Mutations in a minibinder against the metal-binding protein SmbP

The starting design is a 91-residue minibinder that rests its third and fourth helices against a largely helical face of SmbP, a metal-binding protein from Methylocystaceae. All structures and effects on binding described here are computed predictions, plausible but not measured.

Target sequence: MKIRKFGLAASLGLAALIGPTLARADDRLDQAIYHVNEAITQGGKLHDAGLLSYHADLALEKAEGLQKFKPNPHMAEAIVHIKAAIEEGQANHTEAATKQAKEALSHLEEASKETAQ

Starting design: MPELPPEDREELRRLLERLAEALERGDEEEVDRTLEEIEEIAERNGGTYDSDQVPVPLSSEELVRLAKKYDRETRRRIYAAVYGLIPYSDQ

In silico complex, binder last:
Amino acid sequence: MKIRKFGLAASLGLAALIGPTLARADDRLDQAIYHVNEAITQGGKLHDAGLLSYHADLALEKAEGLQKFKPNPHMAEAIVHIKAAIEEGQANHTEAATKQAKEALSHLEEASKETAQ
Amino acid sequence: MPELPPEDREELRRLLERLAEALERGDEEEVDRTLEEIEEIAERNGGTYDSDQVPVPLSSEELVRLAKKYDRETRRRIYAAVYGLIPYSDQ
């Protein structure tokens, strides 16, 4: 029996309920990191450019929103790489897109360290 | 793991085939209507479904190529429908 890709998340439905009620500036950074990781693991490992692009786009929304609120040079770099991942995914270049997503993740983690001080 | 009710699975399968055909034709109005119908079924099933039960008849390459002409919000809706990852409406 294959594990359904979203069924495990549905059985833990509490994660879906906490998103809007816990939304803060730090929550957007955590959400961007989550979606970049999903792009790498779900999209990259499955060689699925659509799934990669979907998660990268959601990450971009969170990162851009946070960058407007609290500009950070690491966030600016992450956004460049997230956009590149989306472009590569739309061209069906999943390996290149995954590489860009991994670069974005590195910058998001640097931004997270600065806000955690 | 909960499975889709058989009626919803059959309807989603038909709708995803209709979505693929509308995408191939570039029929933007039909894409939007079909997405609305898919989203309605998904919402009454918790916003997610096993996309392996209702595979869209498009390769990943065809999907990204056909979705590229749409704006960011519509592309997100197309991908969400194909992968069975539709956000809850009250989010």

On binder helix 3, Ser60, Glu61 and Val64 meet target Ala49, Gln90 and Asn92. On helix 4, Arg72 and Arg76 face the target's acidic Asp57, Glu61 and Glu64. Binder Tyr79, Ala80, Tyr83 and Leu85 cover the target surface from Asp48 to Tyr54.

The first candidate is Q53W/Y79L/Q91V. Binder Tyr79 lies against target Gly50, Ser53 and Tyr54, while neither glutamine makes a lasting contact. The predicted result is a large setback. No reliable complex emerges, perhaps because leucine cannot replace the flat ring, although the three mutations cannot be separated.

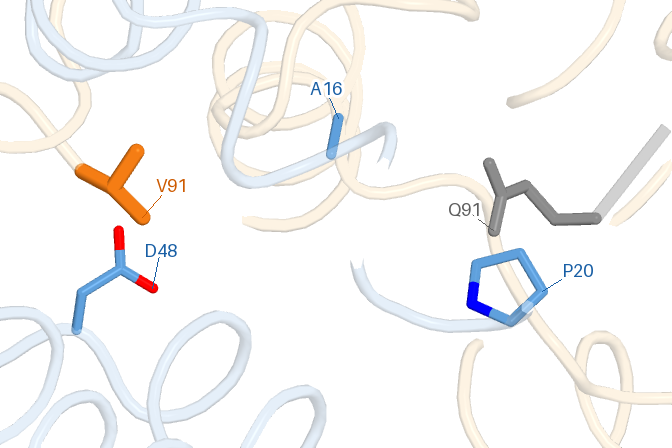
Q91V overlaid on the earlier pose, with the old side chain gray, the new one orange, and target Ala16, Pro20 and Asp48 blue. The close-ups each come from a single predicted structure, whose polar contacts are dashed; the description keeps to bonds found in a majority of the models.

R76L replaces an arginine that forms salt bridges with target Asp57 and Glu61 and leans on Tyr54 and Leu58. With it, the binder is expected to bind far less avidly. Its placement becomes uncertain, probably because leucine offers the acidic patch neither charge nor hydrogen bonds.

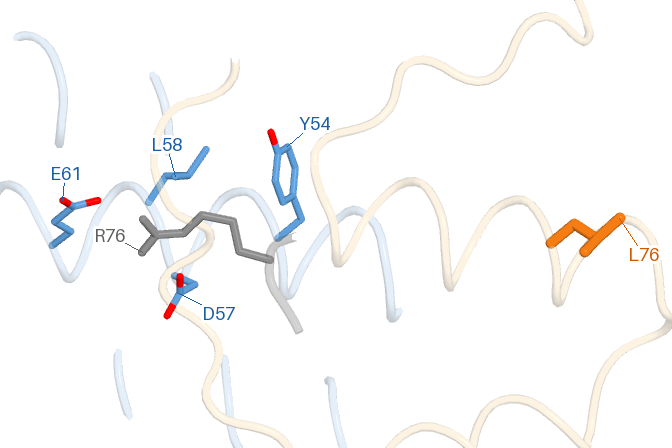
R76L overlaid on the earlier pose, beside target Tyr54, Asp57, Leu58 and Glu61.

S51K alters a binder loop serine that only grazes target Lys5. Built from the starting design, this variant is predicted to be much the stronger binder and becomes the current lead. Lys51 has no stable target partner, but the binder shifts and its Arg75 gains a hydrogen bond to target Gln90. The benefit therefore seems indirect.

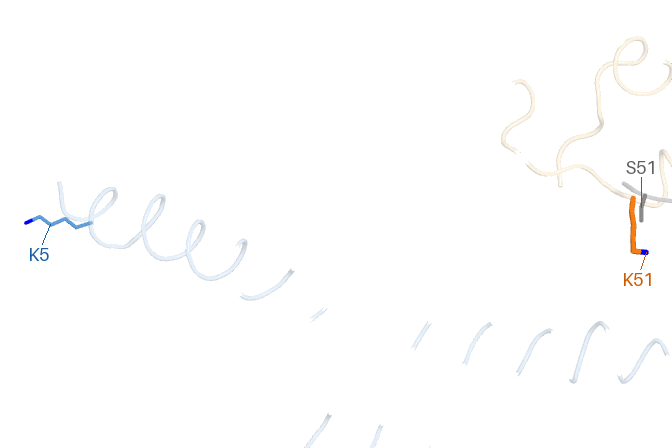
S51K with target Lys5.

P55A, made on this new lead, removes a loop proline with no regular target contact. In summary, the prediction is a large setback. Alanine makes no such contact either, yet the binder moves, losing hydrogen bonds from Arg72 to the target Asp57 backbone and from Arg75 to target Gln90. Proline's rigidity may hold the loop in a useful shape.

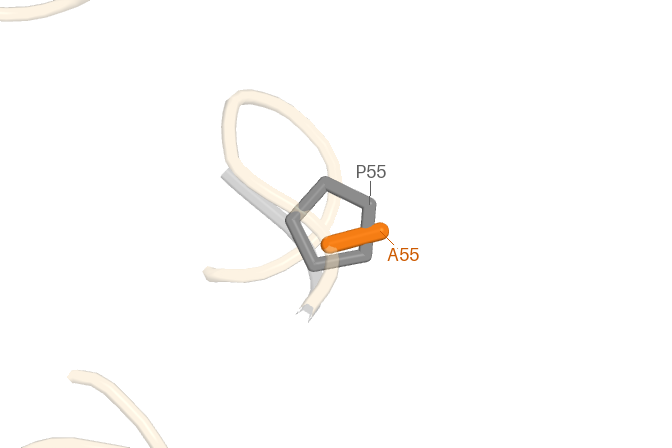
P55A, with the old binder overlaid on the new pose.

R76Q/Y79F/D90P changes the arginine bridging target Asp57 and Glu61, the tyrosine over target Gly50, Ser53 and Tyr54, and a free tail residue. The binder is modelled as binding much less avidly. Gln76 hydrogen-bonds to the target Asp57 backbone, Phe79 retains only target Tyr54, and Arg75 replaces Arg72 as the binder's salt bridge to Asp57. Lost charge and reduced ring contact may both contribute.

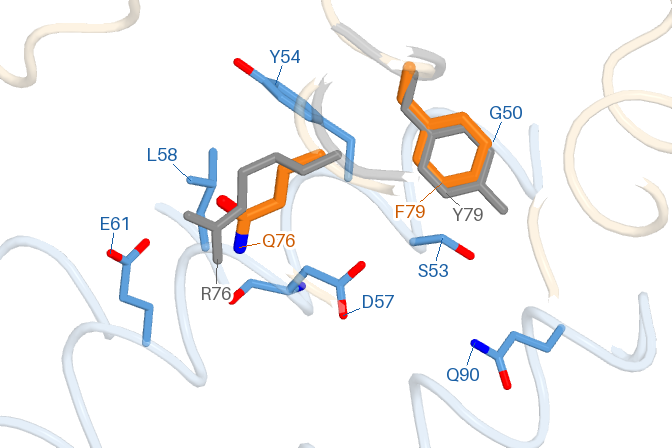
R76Q/Y79F with target residues including Gly50, Ser53, Tyr54, Asp57 and Glu61.

E11R reverses a charge on binder helix 1, outside the interface. Compared with the current lead, the variant is the weaker predicted binder. Arg11 finds no target partner, and the shifted binder loses its Arg75 bond to target Gln90. Local contacts do not explain the shift.

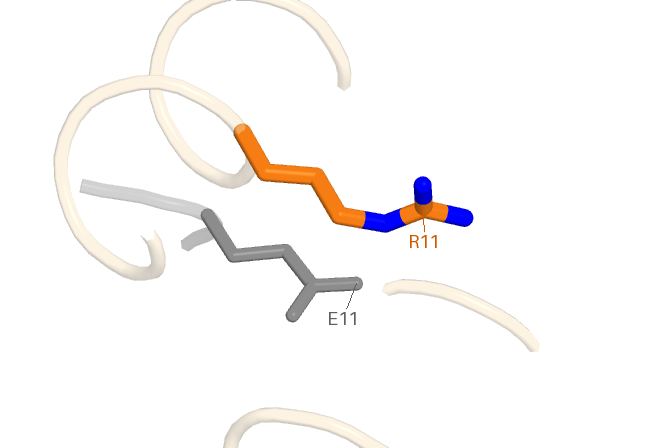
E11R, with no target residue close enough to draw.

V82A trims a helix 4 residue that makes no persistent target contact. The computed outcome is a large setback. Ala82 also stays clear, but the binder's arginines rearrange: Arg72 and Arg76 each lose a bond to target Asp57, and Arg75 leaves target Gln90 for Asp57. Valine may support the fold that positions this helix.

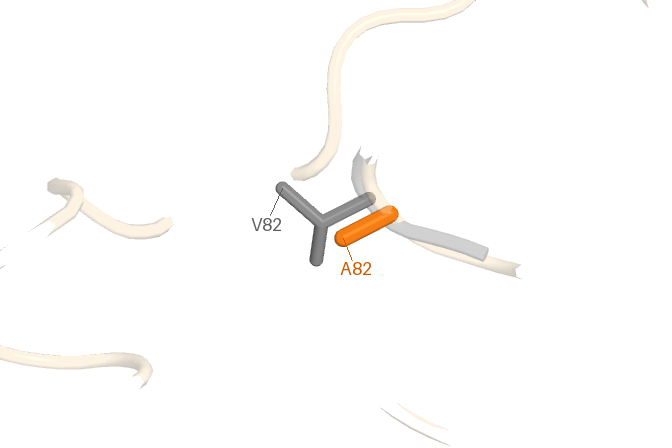
V82A, with no target residue within drawing range.

E21D/A80E/Y83G combines a noncontacting helix 1 position with two interface positions. Binder Ala80 touches target Tyr54, and Tyr83 hydrogen-bonds to target Asp48 and the Leu51 backbone. The candidate is expected to bind far less avidly, and it has no dependable pose. Glycine removes the ring and its bonds and tends to weaken helices, a plausible but unisolated cause.

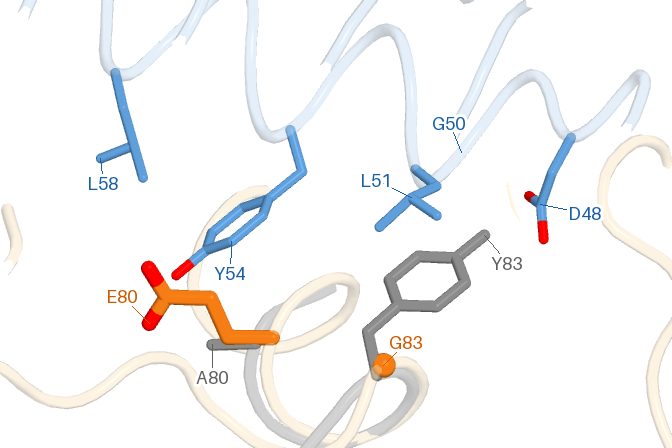
A80E/Y83G overlaid on the earlier pose, near target Asp48, Gly50, Leu51 and Tyr54.

K68S/Y79W/D90N replaces the lysine resting on target Gln90, the tyrosine over target Gly50, Ser53 and Tyr54, and the free tail aspartate. This variant is predicted to be much weaker than the current lead. Ser68 hardly reaches target Gln90, Trp79 misses target Ser53, and binder Ser60 and Glu61 lose contacts. Either the larger ring or the shortened side chain could unseat helix 3.

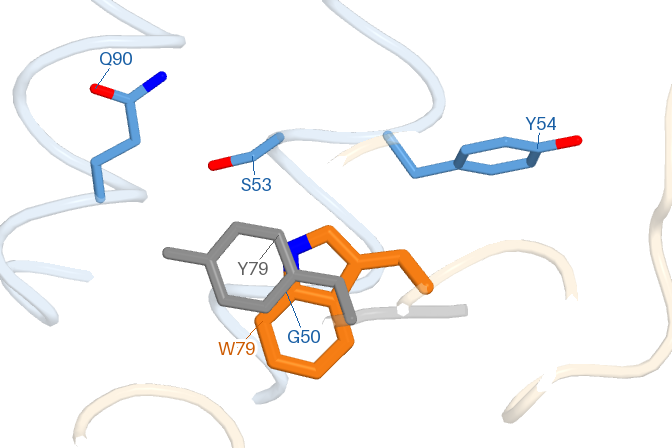
Y79W with target Gly50, Ser53, Tyr54 and Gln90.

A80V enlarges the binder alanine that touches target Tyr54. The prediction amounts to a large setback, with no well-defined complex. Valine branches right beside the backbone, which may crowd the target ring or strain helix 4.

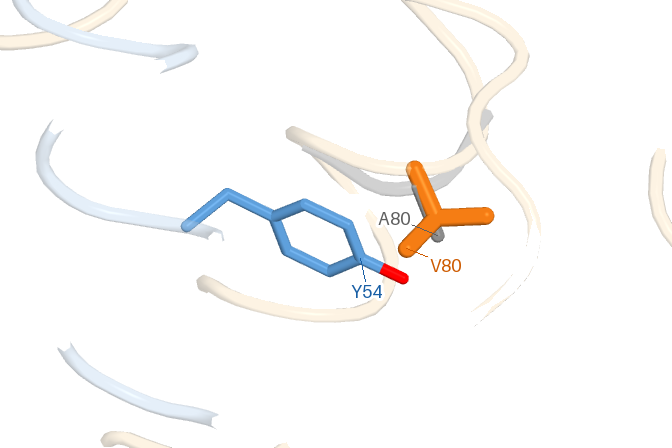
A80V overlaid on the earlier pose, beside target Tyr54.

S60N/E61L/Y79R alters both interface helices. Binder Ser60 hydrogen-bonds to target Asp48 and the backbone of Ala49 and Gly50, Glu61 touches target Asn92, and Tyr79 covers target Gly50, Ser53 and Tyr54. Modelled binding is far less avid, and the binder cannot be placed reliably. Disrupted hydrogen bonding and the missing ring may share responsibility.

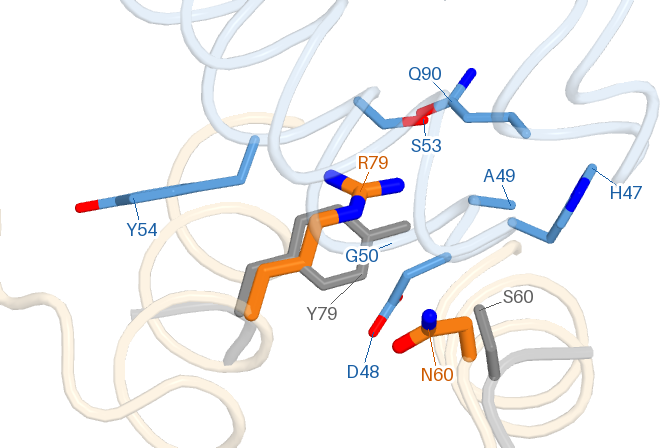
S60N/Y79R overlaid on the earlier pose, near target Asp48, Ala49, Gly50, Ser53 and Tyr54.

R72Y/L85R/D90N replaces the arginine paired with target Asp57 and Glu64, the leucine against target Tyr54, and the free tail aspartate. The variant is computed to be much the weaker binder. No convincing pose remains, and lost charge opposite the acidic patch is one possible reason.

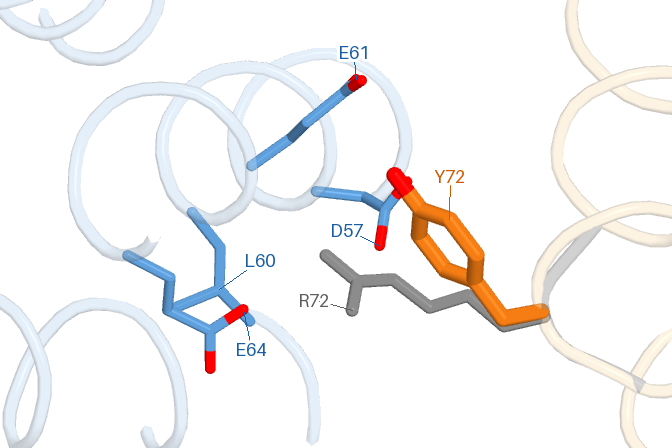
R72Y overlaid on the earlier pose, near target Asp57, Leu60, Glu61 and Glu64.

E61D/R76Y/Y83F changes the binder's partners for target Asn92, for Asp57 and Glu61, and for Asp48 and Leu51, respectively. In summary, a large setback is predicted, with the binding mode unresolved. Tyrosine cannot form arginine's salt bridges and phenylalanine lacks a hydroxyl, so several polar links probably fail together.

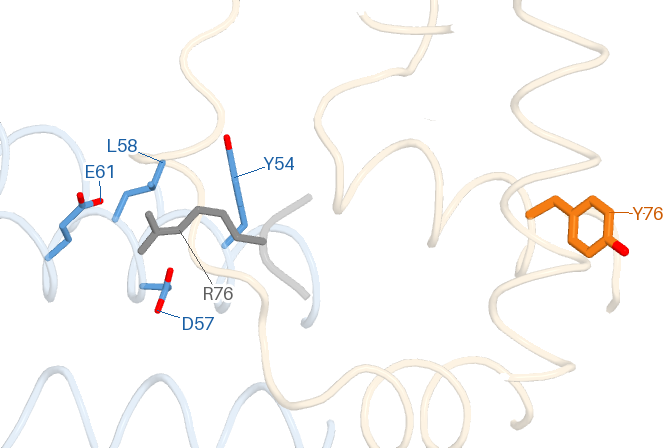
R76Y overlaid on the earlier pose, near target Tyr54, Asp57, Leu58 and Glu61.

R76E/Y79N/Y83N replaces the same arginine and both tyrosines lying over target Gly50. The candidate is expected to bind far less avidly and finds no settled position. Glutamate probably repels the acidic patch, while asparagines cover much less surface than rings.

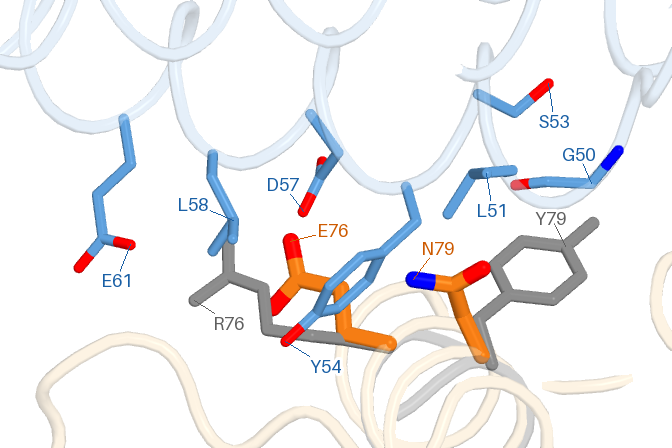
R76E/Y79N overlaid on the earlier pose, near target Gly50, Tyr54, Asp57 and Glu61.

V64A shortens the helix 3 residue nestled against target Ala49 and Gln90. Relative to the current lead, it is predicted to be a much weaker binder. The complex becomes uncertain, suggesting that valine's methyl groups supply nonpolar packing that alanine cannot.

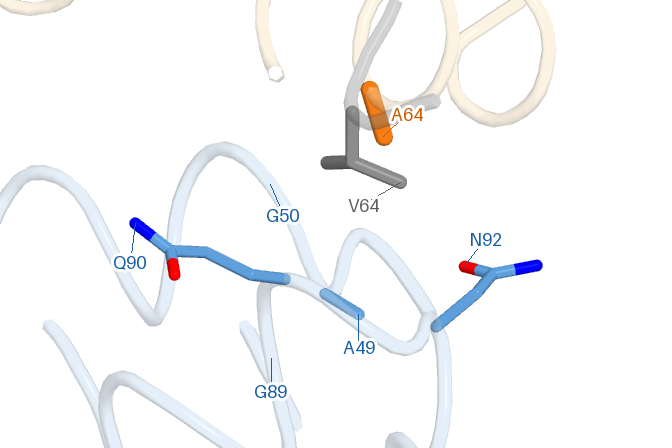
V64A with target Ala49, Gly50, Gly89, Gln90 and Asn92.

A80R/L85K/S89D changes two residues touching target Tyr54 and a tail serine without a regular partner. The predicted result is an improvement, and this candidate, still carrying S51K, becomes the current lead. Arg80 and Lys85 only brush target Tyr54, while Asp89 hydrogen-bonds to it and lies against target Leu58. In the shifted pose, binder Glu61 bonds to target Asn92, Tyr83 reaches target Tyr54, and Arg75 leaves target Gln90 to take over the Asp57 salt bridge from binder Arg72. Tail anchoring may explain the gain, although no mutation is isolated. Position 80 evidently can accept a long, flexible side chain in this setting.

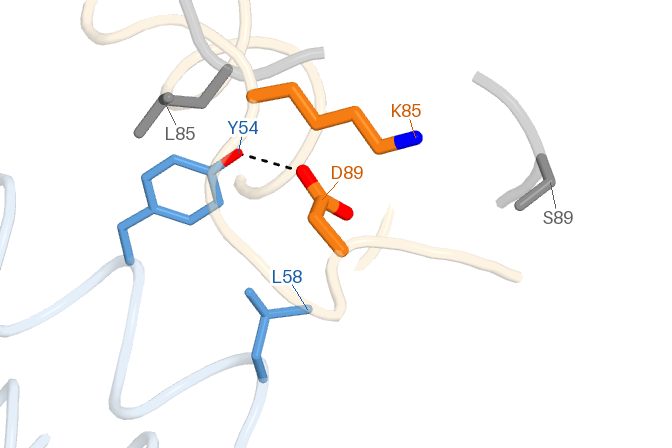
L85K/S89D near target Tyr54 and Leu58, with the old binder overlaid on the new pose.

I86G/P87E/D89S alters the new lead's tail. Ile86 contacts target Tyr54, His55 and Leu58, Pro87 meets target Tyr34 and His35, and Asp89 bonds to target Tyr54. The binder is modelled as binding much less avidly. Gly86 merely skims target Tyr34, the other two positions disengage, and binder Tyr88 loses its backbone bond to target Lys62. A more flexible tail with less nonpolar surface probably lifts away.

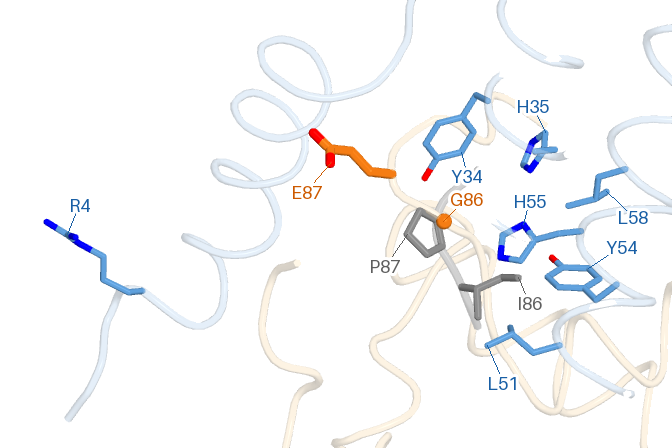
I86G/P87E with target residues including Tyr34, His35, Tyr54, His55 and Leu58.

S60D replaces the serine bonded to target Asp48 and the backbone of Ala49 and Gly50. Built from the current lead, the variant is predicted to be far weaker, with no trustworthy pose. Aspartate lacks serine's hydrogen-bond donor and probably repels target Asp48.

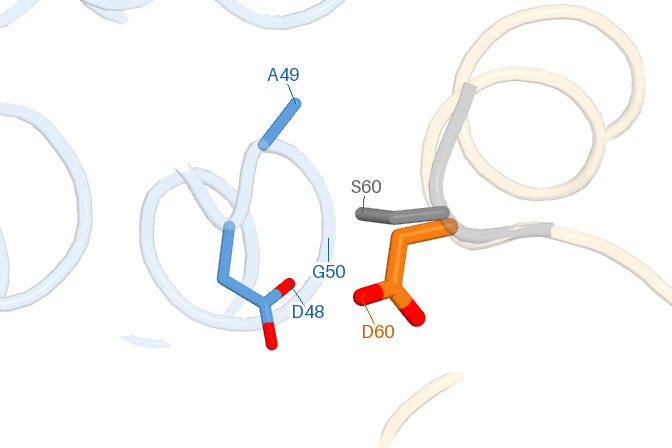
S60D overlaid on the earlier pose, near target Asp48, Ala49 and Gly50.

The best design overall carries S51K/A80R/L85K/S89D. It has a confidently modelled interface and is predicted to bind far better than the starting design.

Final design: MPELPPEDREELRRLLERLAEALERGDEEEVDRTLEEIEEIAERNGGTYDKDQVPVPLSSEELVRLAKKYDRETRRRIYRAVYGKIPYDDQ

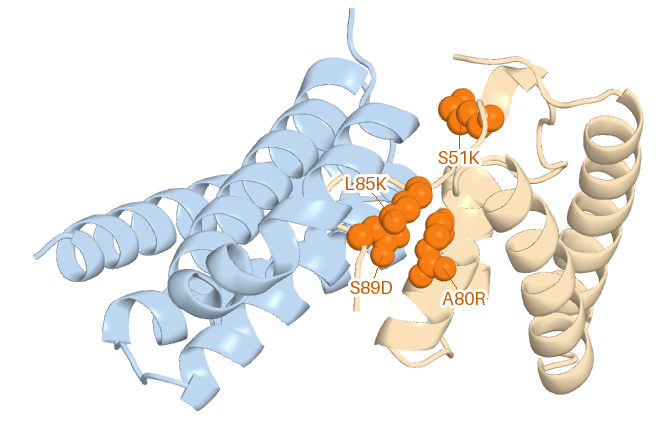
The final complex, with the target pale blue, the binder pale orange, and side chains that differ from the start as orange spheres.

On binder helix 3, the predictions favor a small hydroxyl side chain at position 60, beside target Asp48, and valine at 64, against target Ala49 and Gln90. On helix 4, they favor arginines at 72, 75 and 76, opposite target Asp57, Glu61 and Glu64. Tyrosines at 79 and 83 suit the surface around target Tyr54, although both are tested only alongside other mutations. In the tail, Ile86, Pro87, Tyr88 and Asp89 extend coverage over target Tyr34, Tyr54 and Leu58, and Asp90 pairs with target Lys62.

The predictions disfavor acid at binder position 60, a smaller side chain at 64, loss of positive charge at 76, valine at 80, and stripping the tail of its contacts. They also favor keeping binder Glu11, Lys51, Pro55 and Val82, which appear to influence the pose without steadily touching SmbP.